# Side-chain choices in a minibinder for amicyanin

Target, amicyanin from Alphaproteobacteria: MARYRHLPGAALAAALATPLTAAAALAAEPAEVRIDNFTFNPPSLTVAPGTVVTFSNADDIPHTVAASDRSWKSPVLDTGQSFSFTFAKPGSYAYFCSLHPRMVGVVVVAGP

Starting binder: SEEEFEKYYPYALPSPKLDKLLEEFKKEKKENGGDSPTSKELRKLITKEFKEHDKEWNKRNGW

In silico complex, binder last:
């Protein structure tokens, strides 16, 4: 009945959201990377400097997220667990799963 | 995929035990058509082994 009242589940954020943040901010790419089926989704994410990116494991087996430049690494993320990192400086930041090295992704932090 | 393996090969740490558990997990889910008590136990073992493997991975790679 009202459940897709559009909702957007994610949008919950109100709507965040919804503003703003959400909304204008919604014009920004999602600040989440979903881990599922041995894949980072999206595999390439562009964010503004200072964005907090959350990597959430929705797969039914554990994964990690390790920066290719060795500057950070998550612990083992079991199903439903997540890891967040703040990307402050413009650049291209590749990462991979240490447990499954062929799982790769990138966060691109846009320059001014 | 096989081509991308070379990019991250220095970080690879093989685990035949994890490989076997993962194959058993996939087989169980396929044969059962989803989760079963056996697949849930296998998943617990897989999670335990991944956590132990991660400790060794960190030591090996200097994390």
């Amino acid at each position: 009945m009202a459940r897709y009242r559009h909702l957007p589940g994610a949008a919950l954020a109100a709507a965040l959201a919804t503003p703003l943040t959400a909304a204008a901010a919604l014009a920004a790419e999602p600040a989440e990377v979903r881990i599922d089926n041995f894949t980072f989704n999206p595999p390439s994410l562009t964010v503004a400097p200072g964005t907090v990116v959350t990597f959430s494991n929705a797969d039914d087996i554990p994964h990690t997220v390790a920066a290719s430049d060795r500057s950070w690494k998550s612990p083992v993320l079991d199903t439903g667990q997540s890891f967040s990192f703040t990307f402050a400086k413009p650049g291209s930041y590749a990462y991979f799963c240490s447990l499954h090295p062929r799982m790769v992704g990138v966060v691109v932090v846009a320059g001014p | 995929s096989e081509e991308e393996f070379e990019k991250y090969y220095p970080y690879a740490l093989p685990s035949p035990k994890l490989d076997k558990l993962l194959e058993e997990f996939k087989k169980e889910k396929k044969e059962n058509g989803g989760d079963s008590p056996t697949s849930k136990e296998l998943r617990k073992l897989i999670t335990k082994e991944f956590k132990e493997h991660d400790k060794e991975w960190n030591k090996r790679n200097g994390w």

All structures and changes in binding described here are computed predictions, unconfirmed by measurement.

## The binder's C-terminal loop

Problem: The starting binder is the first reference, the design a trial is built on and compared with. What does W to F at position 63, in its terminal loop, do?

Solution: Predicted affinity is much higher, and this variant becomes the reference. Both rings lie against target A66, R70 and K73, so their partners do not explain the gain. The smaller ring may fit more comfortably between the long basic side chains.

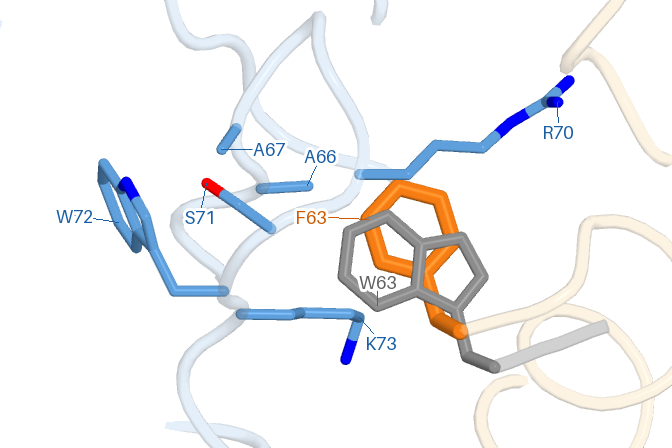
W to F at position 63, with the old side chain gray, the new one orange, and target residues including A66, R70 and K73 blue. In every panel, a dashed line is a polar contact in that particular model; the text follows the consensus of the predictions, so the two can differ.

## Helix 1 and the target's D60 loop

Problem: What follows from Y to L at position 8 in helix 1, with R to N at position 43 in helix 3?

Solution: The modelled interface deteriorates sharply. Binder Y8 hydrogen-bonds to target S68 and touches F96 and V104, whereas leucine reaches only F96. Binder N43 gains a hydrogen bond to the backbone of target D60, which R43 only grazes. Losing tyrosine's reach may matter, but neither replacement is tested alone.

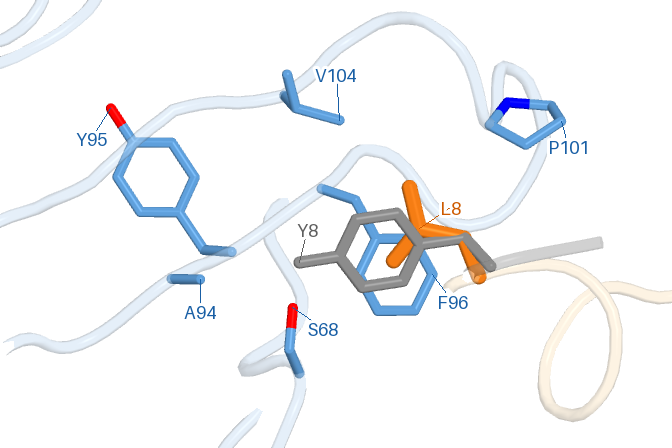
Y to L at position 8, near target S68, F96 and V104.

Problem: How does the binder fare with E to V at position 4 in helix 1 and F to R at position 25 in helix 2?

Solution: Its predicted affinity is much lower. Valine loses the glutamate's contact with target V104. Arginine forms a salt bridge with target D60 but gives up the ring's packing against D60 and I61, possibly a poor exchange.

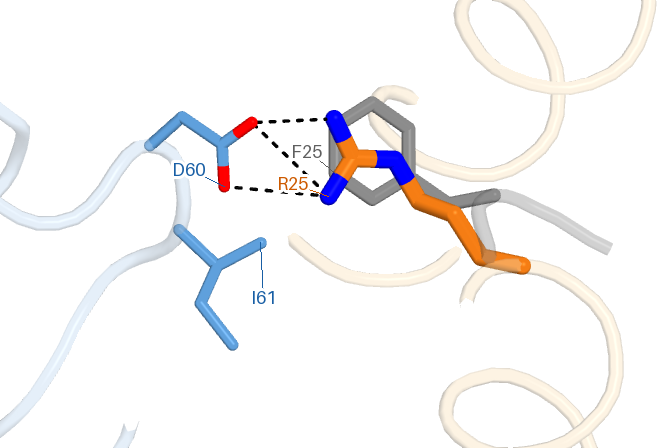
F to R at position 25, beside target D60 and I61.

Problem: This trial pairs F to L at position 5 in helix 1 with L to R at position 18 in helix 2. What happens?

Solution: The modelled interface deteriorates greatly. Binder F5 meets target R102 and binder L18 meets target L99, while neither replacement finds a steady partner. A charged arginine is probably ill suited to the nonpolar L99, though either loss could contribute.

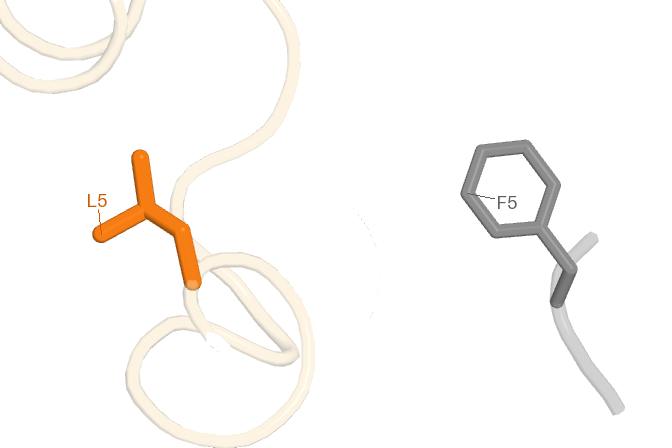
F to L at position 5, with the old binder laid onto the new pose and no target residue close enough to draw.

Problem: What is the effect of F to Y at position 25 alone?

Solution: Predicted affinity is lower. Tyrosine keeps the ring's contacts with target D60 and I61 and adds a hydrogen bond to D60. That bond may not repay the cost of stripping water from the hydroxyl. Elsewhere, binder Y8 loses its hydrogen bond to target S68.

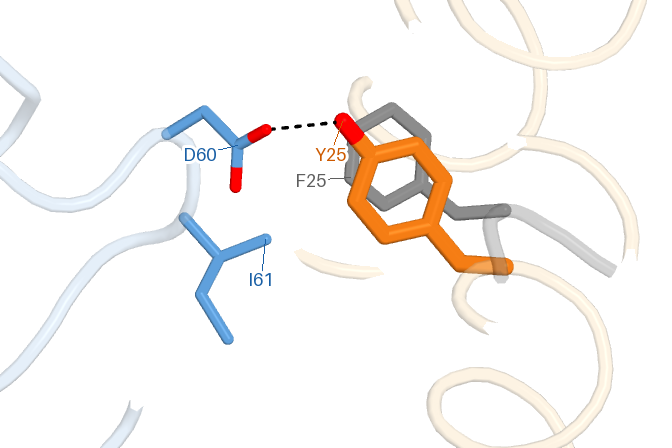
F to Y at position 25, beside target D60 and I61.

## Helices 2 and 3 around the target's P62 and L99

Problem: What comes of F to Q at position 5, with F to L at position 50 in helix 3?

Solution: The modelled interface deteriorates. Glutamine loses the contact with target R102. Leucine keeps target P62 and L99 and adds H100, but no longer reaches H63, T64 or V76. Binder Y8 also leaves target F96 and V104, so the cause is hard to locate.

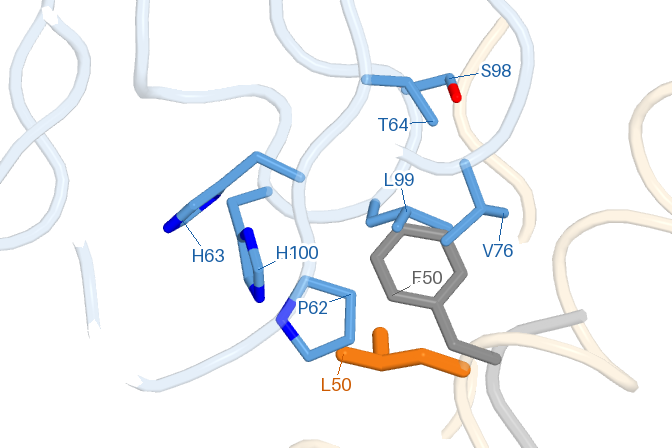
F to L at position 50, among target P62, H63, T64, V76, L99 and H100.

Problem: Suppose F to Y at position 25 comes with F to A at position 50. How does the pair compare?

Solution: Predicted affinity is higher, and both replacements enter the reference. Tyrosine again hydrogen-bonds to target D60. Alanine touches only target P62 and L99, giving up H63, T64 and V76. Since tyrosine alone is unfavorable, alanine probably supplies the gain, perhaps by letting the helices settle more easily. Binder L22 and K26 now both reach target F38.

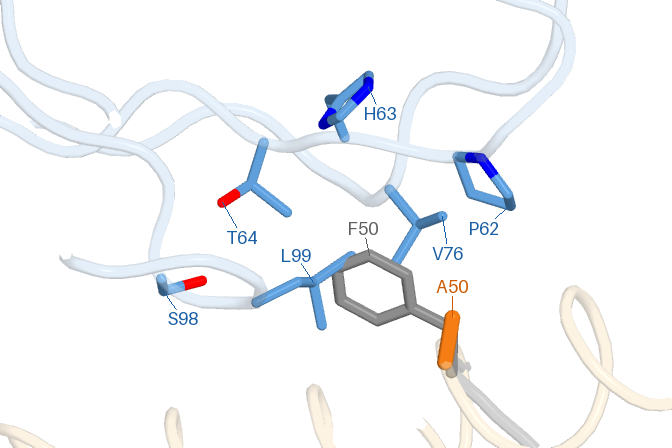
F to A at position 50, among target P62, H63, T64, V76 and L99.

Problem: What results from L to I at position 22 in helix 2 and T to I at position 47 in helix 3?

Solution: The modelled interface improves, making this the new reference. Binder I22 keeps leucine's contacts with target F38 and I61 and adds H100. Binder I47 rests against target D78, where threonine only brushes P62 and D78, and binder R43 gains a salt bridge to D78. Either isoleucine may fill its space better, but their shares are unresolved.

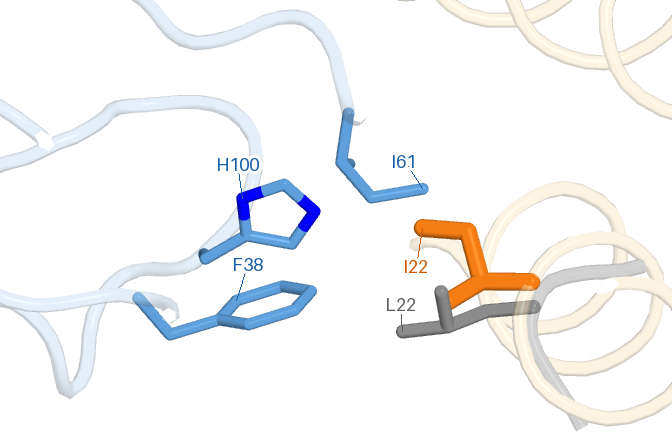
L to I at position 22, with target F38, I61 and H100.

Problem: Where does H to L at position 53, further along helix 3, leave the design?

Solution: It leaves predicted affinity lower. Both side chains contact target L99, but binder L18 and A50 lose their hold on that residue. Although leucine suits a nonpolar partner, its shape may disturb the neighbors that share it.

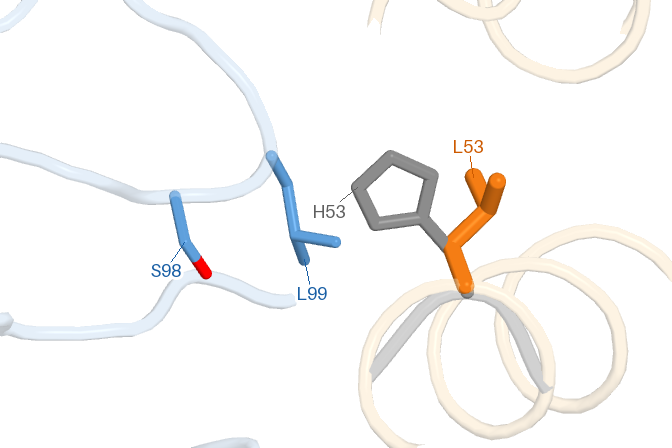
H to L at position 53, beside target S98 and L99.

Problem: How does the reference respond to A to F at position 50?

Solution: The modelled interface deteriorates markedly. The ring adds target H63, T64 and V76 to alanine's partners, P62 and L99, while binder I46 loses target P62. This single replacement suggests that bulk here crowds the interface: touching more residues need not mean fitting better.

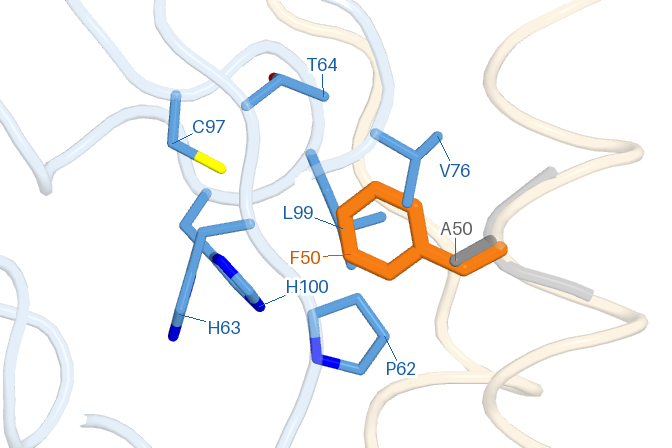
A to F at position 50, among target P62, H63, T64, V76 and L99.

## The binder's loops and their neighboring helices

Problem: In the loop after helix 1, what do Y to L at position 9 and Y to L at position 11 do?

Solution: Predicted affinity is about the same, and the reference stays. Binder L9 loses tyrosine's contacts with target F96 and V104, while binder L11 keeps target R70 and picks up F96. One nonpolar contact may compensate for another.

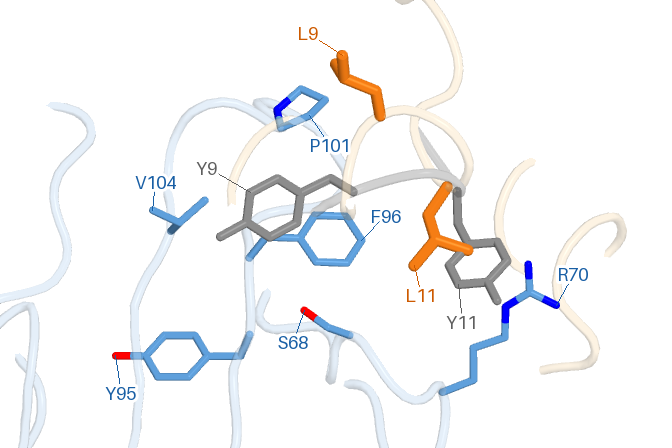
Y to L at positions 9 and 11, near target R70, F96 and V104.

Problem: What happens with L to H at position 18 and I to E at position 47?

Solution: Predicted affinity is far lower. Histidine exchanges contact with target L99 for packing and a hydrogen bond with H100. Glutamate puts a negative charge where isoleucine meets the acidic target D78, and binder R43 loses its salt bridge there. Repulsion is a plausible cause, although histidine may contribute.

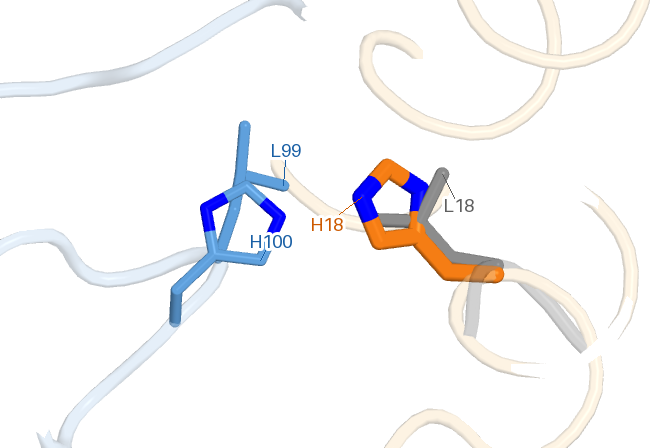
L to H at position 18, beside target L99 and H100.

Problem: How do A to L at position 50 and F to Y at position 63 perform together?

Solution: The modelled interface deteriorates substantially. Leucine brings more bulk to the same target partners, P62 and L99. Tyrosine keeps target R70 and K73 and hydrogen-bonds to the R70 backbone, but loses W72. Crowding at binder position 50 would agree with the phenylalanine result, though this trial cannot separate the replacements.

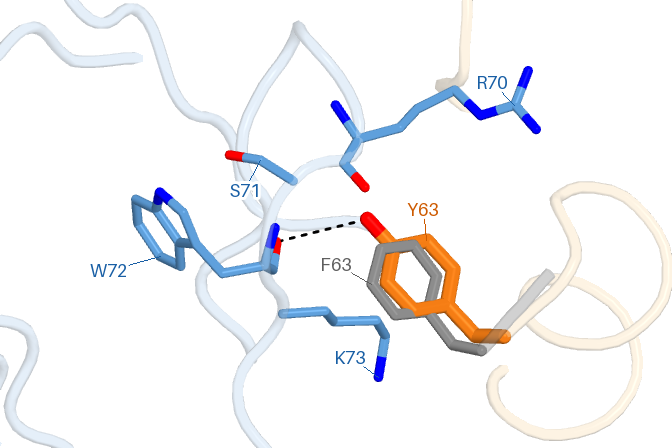
F to Y at position 63, with target R70, W72 and K73.

Problem: Within helix 2, what follows from I to N at position 22 and Y to N at position 25?

Solution: Much lower predicted affinity follows. Binder N22 hydrogen-bonds to target H100 but abandons F38 and I61. Binder N25 keeps target I61 and loses D60. These short polar side chains probably cover the hydrophobic patch poorly.

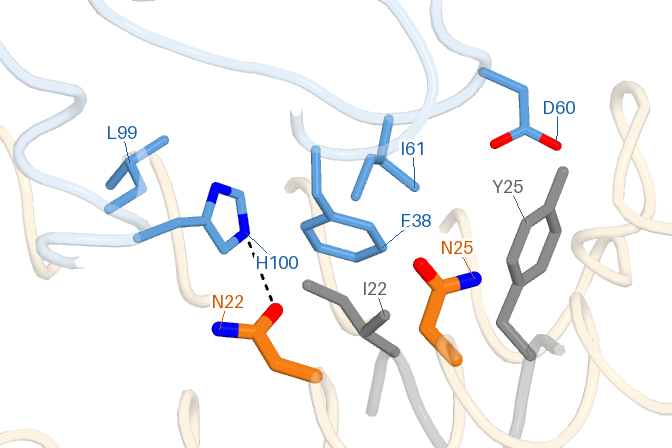
I to N at position 22 and Y to N at position 25, near target F38, D60, I61 and H100.

Problem: What is the result of F to Q at position 5 with F to Q at position 63?

Solution: The modelled interface holds roughly steady, and the reference is retained. Binder Q5 loses the ring's contacts with target P101 and R102. Binder Q63 keeps target K73 and trades packing against R70 and W72 for a hydrogen bond to the R70 backbone. Neither ring seems indispensable, though opposing effects could cancel.

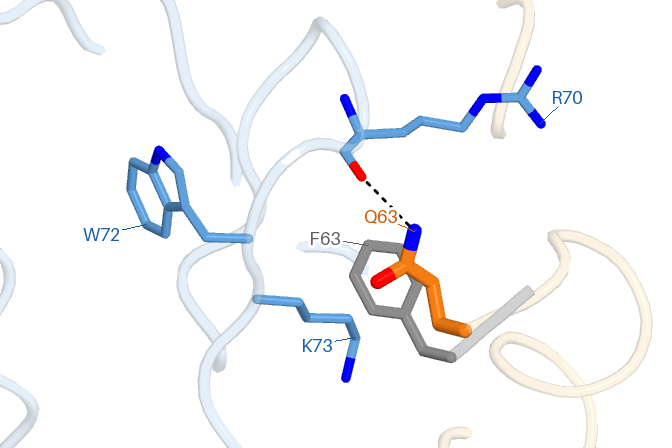
F to Q at position 63, with target R70, W72 and K73.

Problem: What about K to S at position 26 in helix 2, with F to G at position 63?

Solution: Predicted affinity is lower. Serine loses lysine's contact with target F38, and glycine, having no side chain, lets go of target R70, W72 and K73. Either loss of packing could account for the decline.

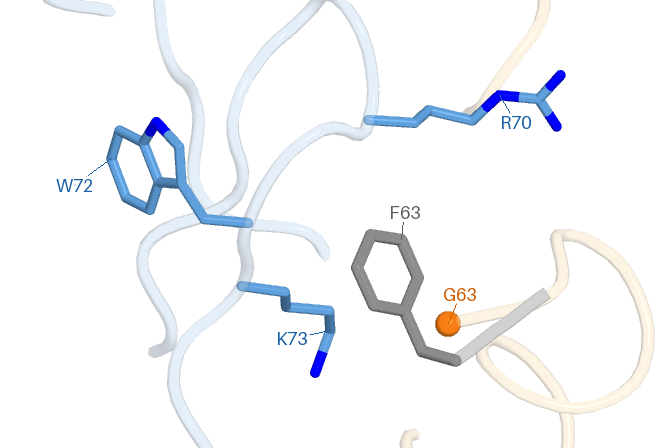
F to G at position 63, near target R70, W72 and K73.

## The whole interface

The best design comes from the trial introducing L to I at position 22 and T to I at position 47. It also carries F to Y at position 25, F to A at position 50 and W to F at position 63, and its predicted affinity is much higher than the starting binder's.

Best design: SEEEFEKYYPYALPSPKLDKLIEEYKKEKKENGGDSPTSKELRKLIIKEAKEHDKEWNKRNGF

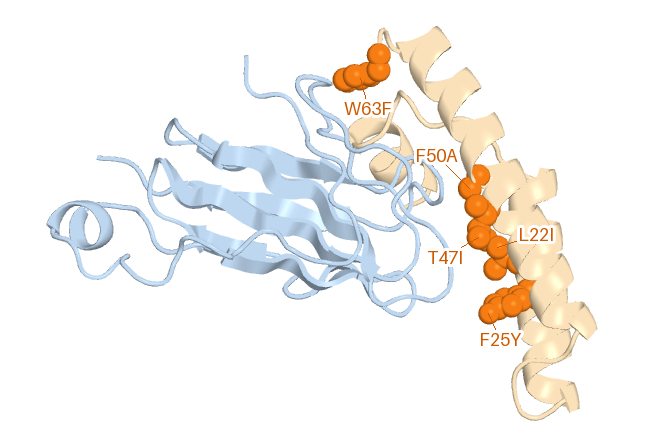
The whole final complex, with the target pale blue, the binder pale orange and side chains that differ from the start as orange spheres.

The predictions favor nonpolar side chains of the right size against target F38, I61, P62 and L99. On the binder, that means leucine at 18, isoleucine at 22, a small alanine at 50 and an aromatic ring at 25, where tyrosine shows no advantage of its own. Histidine is preferred to leucine at 53. At 63, phenylalanine is favored over tryptophan, and glutamine appears tolerable.

Around this core, the best model pairs binder K29, R43 and D54 with the opposite charges of target D60, D78 and K73. It also sets binder W57 against target F96 and an uncharged binder I47 beside target D78. Binder positions 29, 54 and 57 remain untested.

The predictions argue against bulk at binder position 50 and, less certainly because the replacements come in pairs, against an acid at 47, arginine at 18 or 25, and short polar residues at 22 and 25. An added hydrogen bond or salt bridge is no reliable gain when it costs nonpolar packing.